Mutating a minibinder against a BioF2-like acetyltransferase domain

The target, a BioF2-like acetyltransferase domain-containing protein from Micrococcales: MNGEGRVLDPADRDDLATWRRLWEESTHQLPFAHPGVAGPLGEGAGRLLAVTMQWQDSSVLYPLILRDAPGGLRDVVSPYGYGGPLVSGDAPVDELAAQFWAYFEDWAREQRVVSEFARLSLFDDVLPHPGRLRGRNPNLVREIEPDREALWAASSSKVRQNARRALRADLTVRFVEDASMIEDFHSVYTGTMERLDSASWYRFDVPFFSALHDGVPDRLLYVAAERDGRPISIDLMLLGRDTAYYFLGGTEMEASRDRPNDLVKMSVMEWLSDHGYRWYVLGGGLTSGDGLERYKRGFAPKGERMFRTAERVLDARLYDRLVAERRAEAADARRAFDEESAFFPLYRAPLGEPLDLLEAAGATS

The starting 69-residue minibinder: MLTEEEAKKLFKEEFKKYMKLLVKHVLFEFIDQVVDVYLKSKDPKAGYKKLKKIIKNVQENHNVSVDDV

Folding the sequences together gives this model.
Amino acid sequence: MNGEGRVLDPADRDDLATWRRLWEESTHQLPFAHPGVAGPLGEGAGRLLAVTMQWQDSSVLYPLILRDAPGGLRDVVSPYGYGGPLVSGDAPVDELAAQFWAYFEDWAREQRVVSEFARLSLFDDVLPHPGRLRGRNPNLVREIEPDREALWAASSSKVRQNARRALRADLTVRFVEDASMIEDFHSVYTGTMERLDSASWYRFDVPFFSALHDGVPDRLLYVAAERDGRPISIDLMLLGRDTAYYFLGGTEMEASRDRPNDLVKMSVMEWLSDHGYRWYVLGGGLTSGDGLERYKRGFAPKGERMFRTAERVLDARLYDRLVAERRAEAADARRAFDEESAFFPLYRAPLGEPLDLLEAAGATS
Amino acid sequence: MLTEEEAKKLFKEEFKKYMKLLVKHVLFEFIDQVVDVYLKSKDPKAGYKKLKKIIKNVQENHNVSVDDV
Repeated sequence: MNGEGRVLDPADRDDLATWRRLWEESTHQLPFAHPGVAGPLGEGAGRLLAVTMQWQDSSVLYPLILRDAPGGLRDVVSPYGYGGPLVSGDAPVDELAAQFWAYFEDWAREQRVVSEFARLSLFDDVLPHPGRLRGRNPNLVREIEPDREALWAASSSKVRQNARRALRADLTVRFVEDASMIEDFHSVYTGTMERLDSASWYRFDVPFFSALHDGVPDRLLYVAAERDGRPISIDLMLLGRDTAYYFLGGTEMEASRDRPNDLVKMSVMEWLSDHGYRWYVLGGGLTSGDGLERYKRGFAPKGERMFRTAERVLDARLYDRLVAERRAEAADARRAFDEESAFFPLYRAPLGEPLDLLEAAGATS
Repeated sequence: MLTEEEAKKLFKEEFKKYMKLLVKHVLFEFIDQVVDVYLKSKDPKAGYKKLKKIIKNVQENHNVSVDDV
């Protein structure tokens, strides 16, 4: 029998319940695909929905943000973080994919969706995407060993040295799974913005974290390094089935000399081992090979996975029209337009350098 | 040719724009690196170029645009 496609609206109580069930059945329970996470993180970005399919004992869950574009057109983008069409069950992947993408394409046509962009899971838990795949930056994933000696031995010597430095500074570690940590986390997390007298730029406040705890009460973990009972470095983790994701973190500037965050991350791995988790996703850096990527690699020396995105033009004529309009907008603003940009869709790419600046920098050299 | 004063103003304006981008899109782990570039660059022109390169990658990888902030 053919699969049954549906589009779920998380504002509808029954659709929300269906979305949560499909998520719970998915292979890794990717936290960014949960409506209690994608909703708060995507506020103001567009209309959150999920394109789904159920086929015998198998299902597909594809969370997306539907966005308005000029001329009554639309496009879709994956929510914050990793994503893609999540699968569960034992159906042959090729058959499930053929059914799902046919349904998706019909829906996209009806909705006037001209392009699709998705940030893909690092795991083998999504359908093959028919669009163009691009490798972006390496991301680091640590496989969790069953005991503490193995966890430490598999980390780099630099990380072990730094974590021991934190222990010699008499730092202790606390694990908190509930909302009681929110105020301390917010304080440590925003410290850099306060130092720059820029706290008004900070979007995520205490109500945001409260909303996460309301939406996914069992899927949050704070891991805090403390000096004399006061948190000085805290990571917030998002928890899936057997995978845990570094989400947000902060460290007090004057405390960083004692390497408290190296101790936090080693302690995350110990907690994950004690609780039967297999995977710790640290993420990547800003640019390939940068300091943040190197820092994360210290915890996962053998754990590099390429972060990929998928791009698809669903209506070429309308897509080209939107690109032409953006090109004209760049000209009106006296900004460069990069036809070769790796940004997708091209009609949403940030405008390039001011032409006056390019003339000053390039024309005289 | 940009004067030093013009370059400083442009660098500060772009830094502020990029900070709003990172905050709006929950890219907070990148904030310290961007702040470090801004505070430690002695040559505003070189700092501007470095910041643009970093933010170009962020925008492309995360599908976020400074033009939306």

The site is broad. Binder helix 1 lies against the target's W201, helix 2 covers a largely hydrophobic surface including M193, L196 and L286, and helix 3 and the tail reach the target's F343, P350 and several arginines. Every structure and effect here is predicted, and none is measured. Each mutant is compared with the baseline, the best design so far.

1. Q: What does I54->V do in helix 3? A: Computed binding holds steady, and the baseline stays. Valine is a carbon shorter but still rests on the target's L286, apparently preserving enough hydrophobic contact.

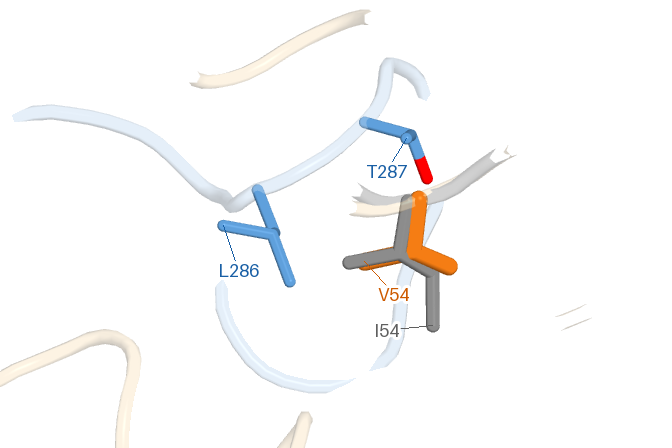
I54->V near target L286 and T287, with the old side chain gray, the new one orange and target residues blue. These views use one predicted model apiece and draw its polar contacts as dashes; the text follows the consensus of the predictions, so the two can differ.

2. Q: How does K16->E fare in helix 1? A: Predicted binding is about the same, so the baseline stands. Both residues lie against the target's W201, suggesting that the carbon stem matters more than the charge.

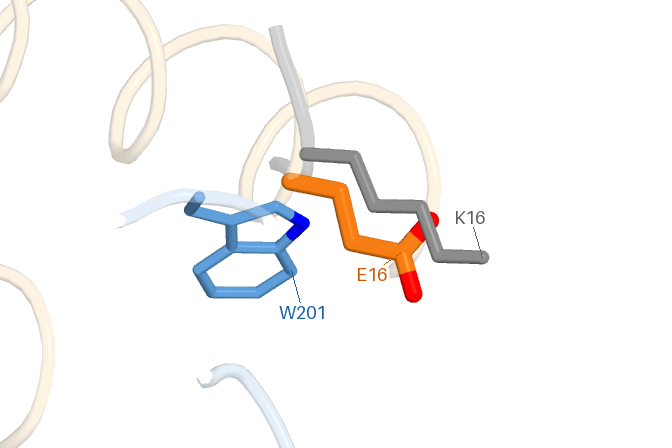
K16->E beside target W201.

3. Q: What about E29->Q, I31->V and Q33->D in helix 2, with Q59->E in helix 3? A: This is a poorer predicted binder and is dropped. Neutral Q29 loses the salt bridge to the target's K296, V31 pulls back from target M193, and D33 puts negative charge near target D290. E59 keeps the old contacts. Any of the helix 2 changes could contribute.

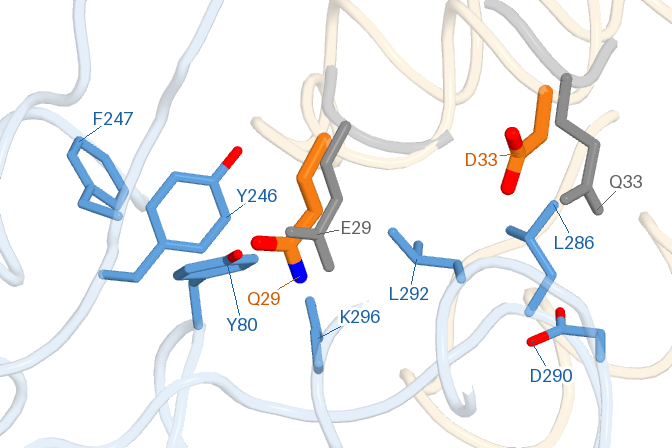
E29->Q and Q33->D near target Y246, L286, D290 and K296.

4. Q: What follows from N63->G, in the loop after helix 3? A: Computed binding goes up, and this becomes the baseline. Asparagine hydrogen-bonds to the target's R67 and F344 backbone and touches its V77 and F117. Glycine gives up most of that, while binder S65 settles onto target F343. Lost contacts do not explain a gain, but a smaller, more flexible residue may let the tail sit better.

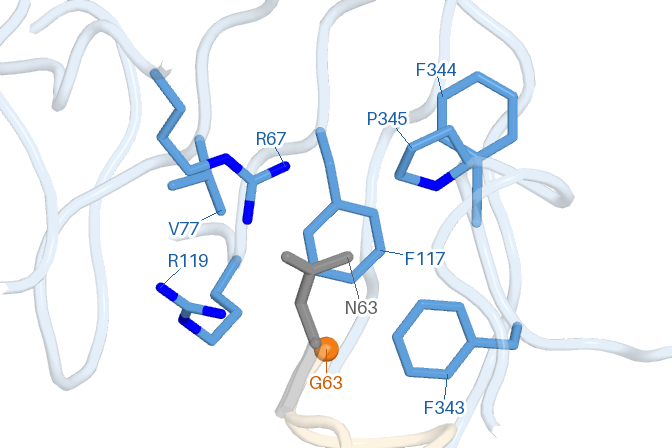
N63->G among target R67, V77, F117, F343 and F344.

5. Q: How do F30->Y, I31->H, I54->V and G63->H work together? A: Computed binding falls sharply, and the baseline stays. Y30 keeps the old contacts, while V54 loosens from the target's L286. H31 trades hydrophobic contact with target M193 for a hydrogen bond to target Y202. H63 restores asparagine-like contacts, and binder S65 leaves target F343. Polarity at 31 and bulk at 63 are plausible, unseparated causes.

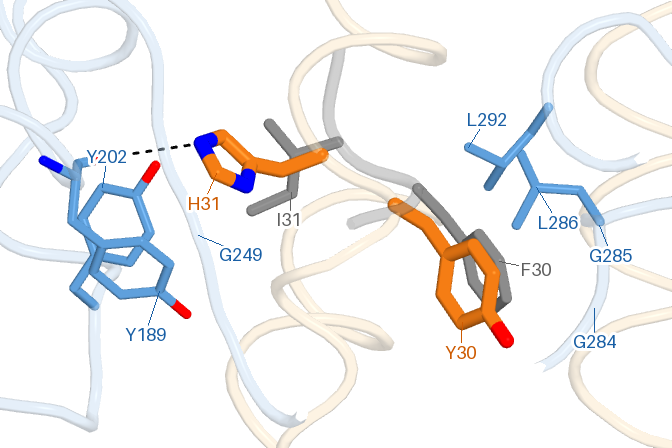
F30->Y and I31->H near target Y202, G285, L286 and L292.

6. Q: What happens with M19->A in helix 1 and E29->R in helix 2? A: The mutant is a far poorer predicted binder and is dropped. No reliable placement emerges, so its contacts are unknown. Alanine removes a side chain that meets the target's M193 and W201, and arginine reverses the charge that pairs with target K296. Either could unsettle the interface.

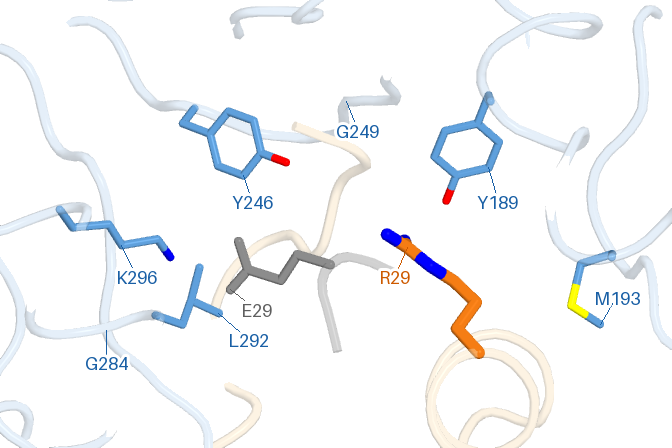
E29->R laid onto the earlier design's pose, near target Y246, L292 and K296.

7. Q: What does S65->K do in the tail? A: Computed binding goes down, leaving the baseline in place. Serine sits against the target's F343. Lysine reaches target R348 and P350 instead, but brings positive charge near target R326, whose salt bridge with binder D67 disappears. Repulsion probably outweighs the new contacts.

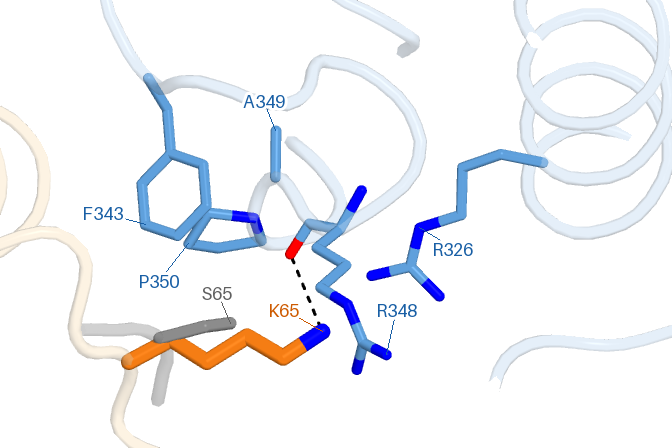
S65->K near target R326, F343, R348 and P350.

8. Q: What about K16->E and H25->F in helix 1, with F30->Y and D32->Q in helix 2? A: This is a better predicted binder, and all four mutations enter the baseline. H25 only grazes the target's Y80, whereas F25 lies against target G44 and A45, small residues that could suit a flat ring. Y30 stays on target L286, E16 eases off target W201, and Q32 trades a hydrogen bond to target T192 for light contacts nearby. Binder F28 gains a backbone hydrogen bond to target Y189. No single mutation can be credited.

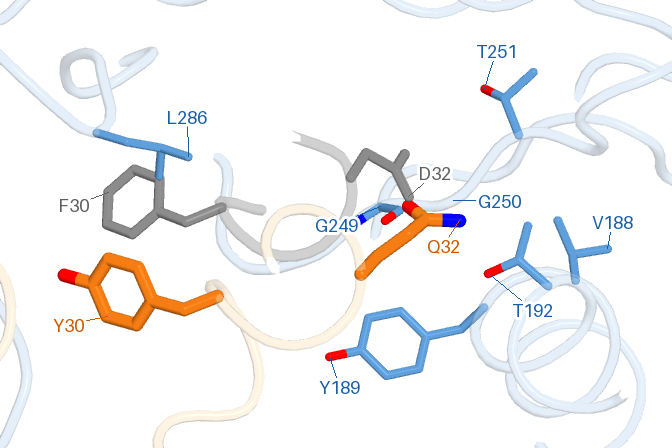
F30->Y and D32->Q near target Y189, T192, G250 and L286.

9. Q: How does V34->A fare in helix 2? A: Computed binding hardly moves, and the baseline is kept. Neither residue makes lasting contact with the target, which probably explains the tolerance.

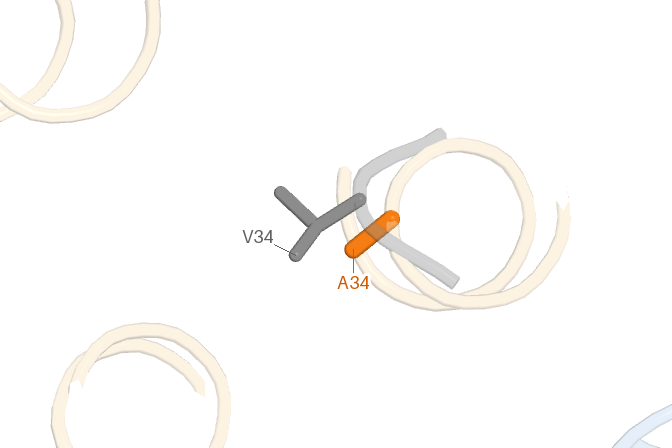
V34->A, with no target residue close enough to be drawn.

10. Q: What comes of F25->M in helix 1 with E60->Y in helix 3? A: Computed binding drops steeply, so neither is kept. Methionine loses the ring's contact with the target's G44 and A45, and binder F28 loses its hold on target F208 and its hydrogen bond to target Y189. Y60 keeps target A342 and F343 and adds a hydrogen bond to target S341. The contacts point toward position 25, without isolating it.

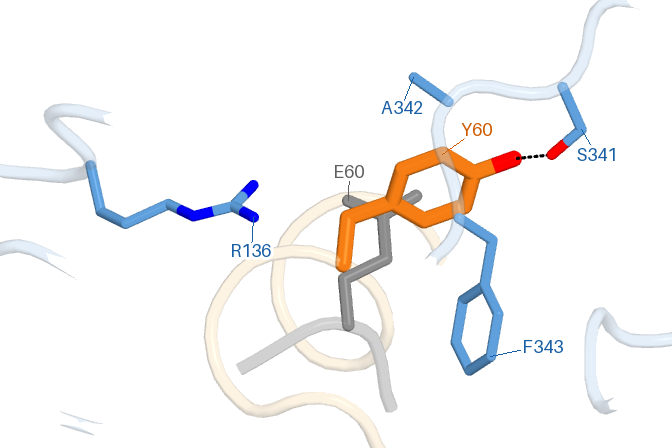
E60->Y beside target S341, A342 and F343.

11. Q: What about F15->V, L27->D, K40->L and D67->N, spread along the chain? A: The result is a poorer predicted binder, and the baseline stays. The pose shifts. V15 no longer reaches the target's L196, D27 trades target Y80 for a hydrogen bond to Y246, and L40 leaves target M253. Uncharged N67 loses both the salt bridge to target R326 and the hydrogen bond to the target's L351 backbone. The cost may be shared.

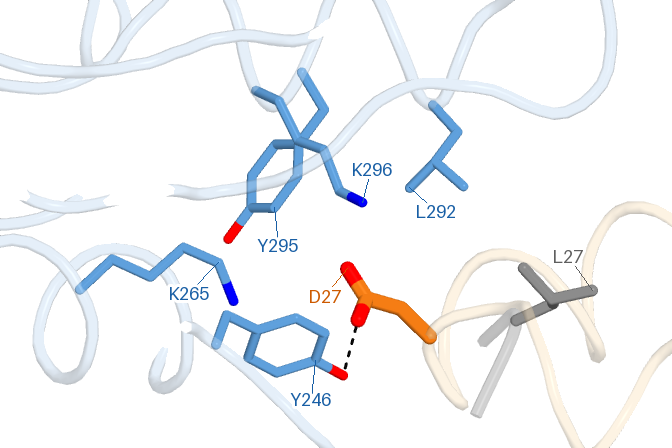
L27->D near target Y246, K265 and K296, with the old binder laid onto the new pose.

12. Q: How do I54->T and E60->G fare in helix 3? A: Computed binding declines, and both are dropped. Polar threonine leaves the target's L286, and glycine has no side chain to lay against target A342 and F343. Glycine may also weaken the helix. A new hydrogen bond from binder N61 to target N137 does not make up the difference.

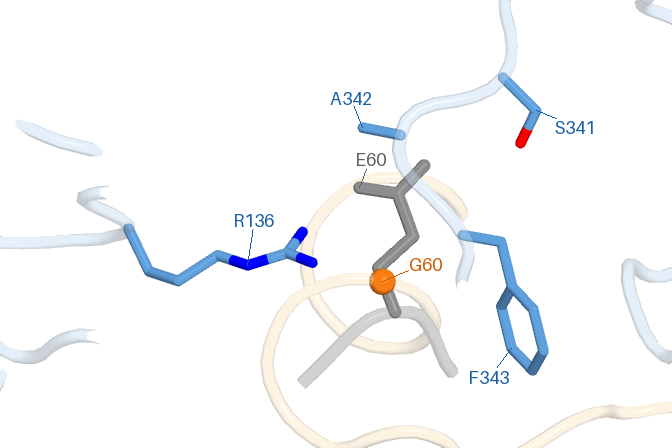
E60->G near target R136, A342 and F343.

13. Q: What does V35->I in helix 2 do alongside G63->N? A: Computed binding goes down, so the baseline remains. I35 meets the target's M193 and L196 as valine does, though binder L39 loses target R195. N63 regains its old contacts, replacing glycine's backbone hydrogen bond to target R67. Since N63->G helps on its own, the reversal is the likelier cause.

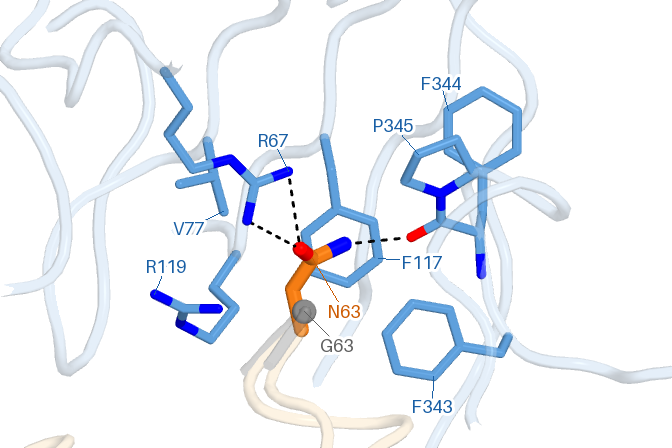
G63->N among target R67, V77, F117 and F344.

14. Q: What about K12->E and F15->Y in helix 1, Q33->L in helix 2 and S65->I in the tail? A: The mutant is a much poorer predicted binder and is set aside. E12 loses the salt bridge to the target's D197, Y15 loosens from target L196, and L33 leaves target L286. I65 rests on target P350, where serine brushes several neighbours. The pose shifts and binder F28 loses target Y189 and F208 contacts, so blame is hard to assign.

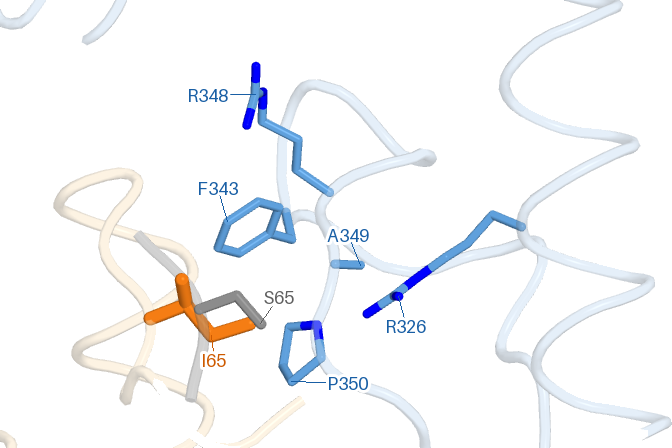
S65->I near target R326, F343, R348 and P350.

15. Q: What does K12->S do in helix 1? A: Predicted binding is essentially unchanged, as is the baseline. Serine gives up the salt bridge to the target's D197, so that pairing appears to add little.

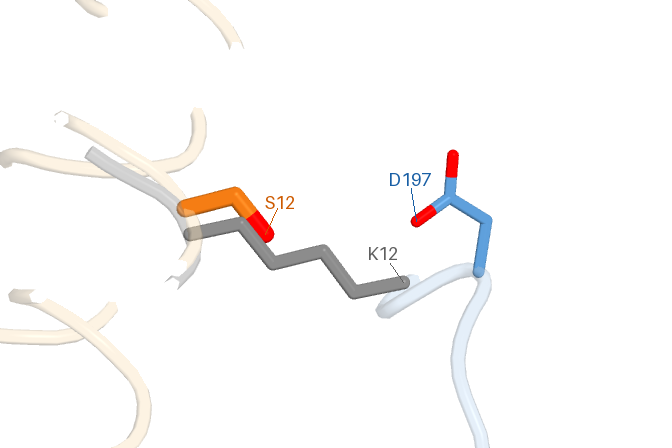
K12->S near target D197.

16. Q: What follows from V23->I in helix 1 and V26->G in the next loop? A: Computed binding rises, and both join the baseline. I23 stays on the target's W201, while G26 surrenders most of valine's contact with target L41 and F208. Binder F28 now touches both, so glycine may make room for it, though the two mutations are not separated. Farther off, binder H62 hydrogen-bonds to target R119, and binder S65 to the target's R348 backbone.

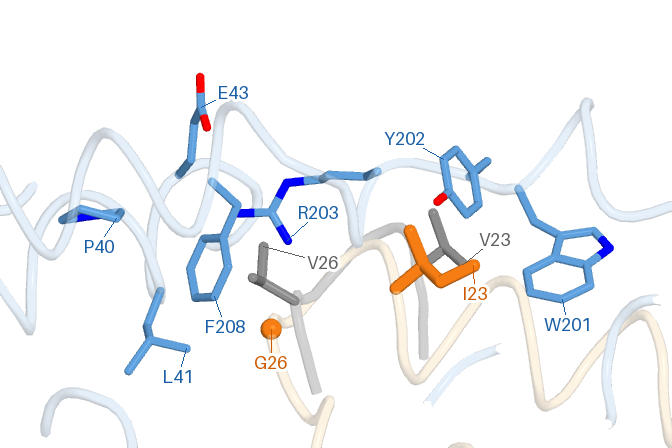
V23->I and V26->G near target L41, W201 and F208.

The best design overall carries K16->E, V23->I, H25->F, V26->G, F30->Y, D32->Q and N63->G, and is a far better predicted binder than the start: MLTEEEAKKLFKEEFEKYMKLLIKFGLFEYIQQVVDVYLKSKDPKAGYKKLKKIIKNVQENHGVSVDDV

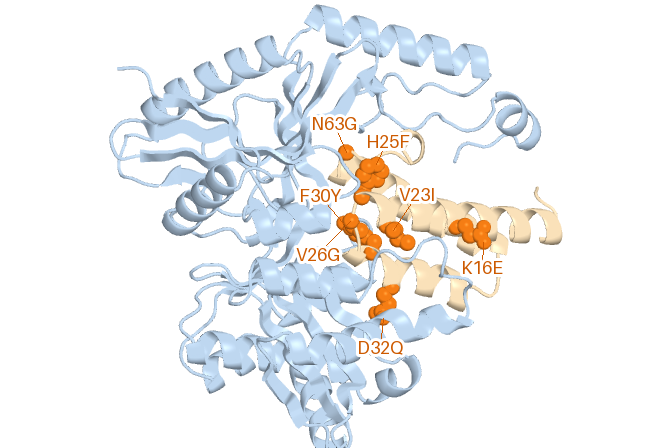
The whole final complex, with the target pale blue, the binder pale orange and side chains that differ from the start as orange spheres.

Against this target, the predictions favor hydrophobic coverage by the binder's first two helices: M19 and I23 on target W201, F28 against target L41, F204 and F208, and F15, I31, V35 and L39 along target M193 and L196. They favor an aromatic ring at binder position 25, isoleucine or valine at 54 beside target L286, and a side chain at 60 that reaches target F343. Many of these preferences rest on combined mutations and remain tentative.

In the binder's loops, the predictions favor small residues: glycine at 63, probably glycine at 26, and serine at 65, with acidic D67 facing target R326. They disfavor bulk at 63 and positive charge at 65 and, less certainly, polar replacements at 27, 31 or 54 and arginine at 29. Binder positions 12, 16 and 34 tolerate the single mutations tried.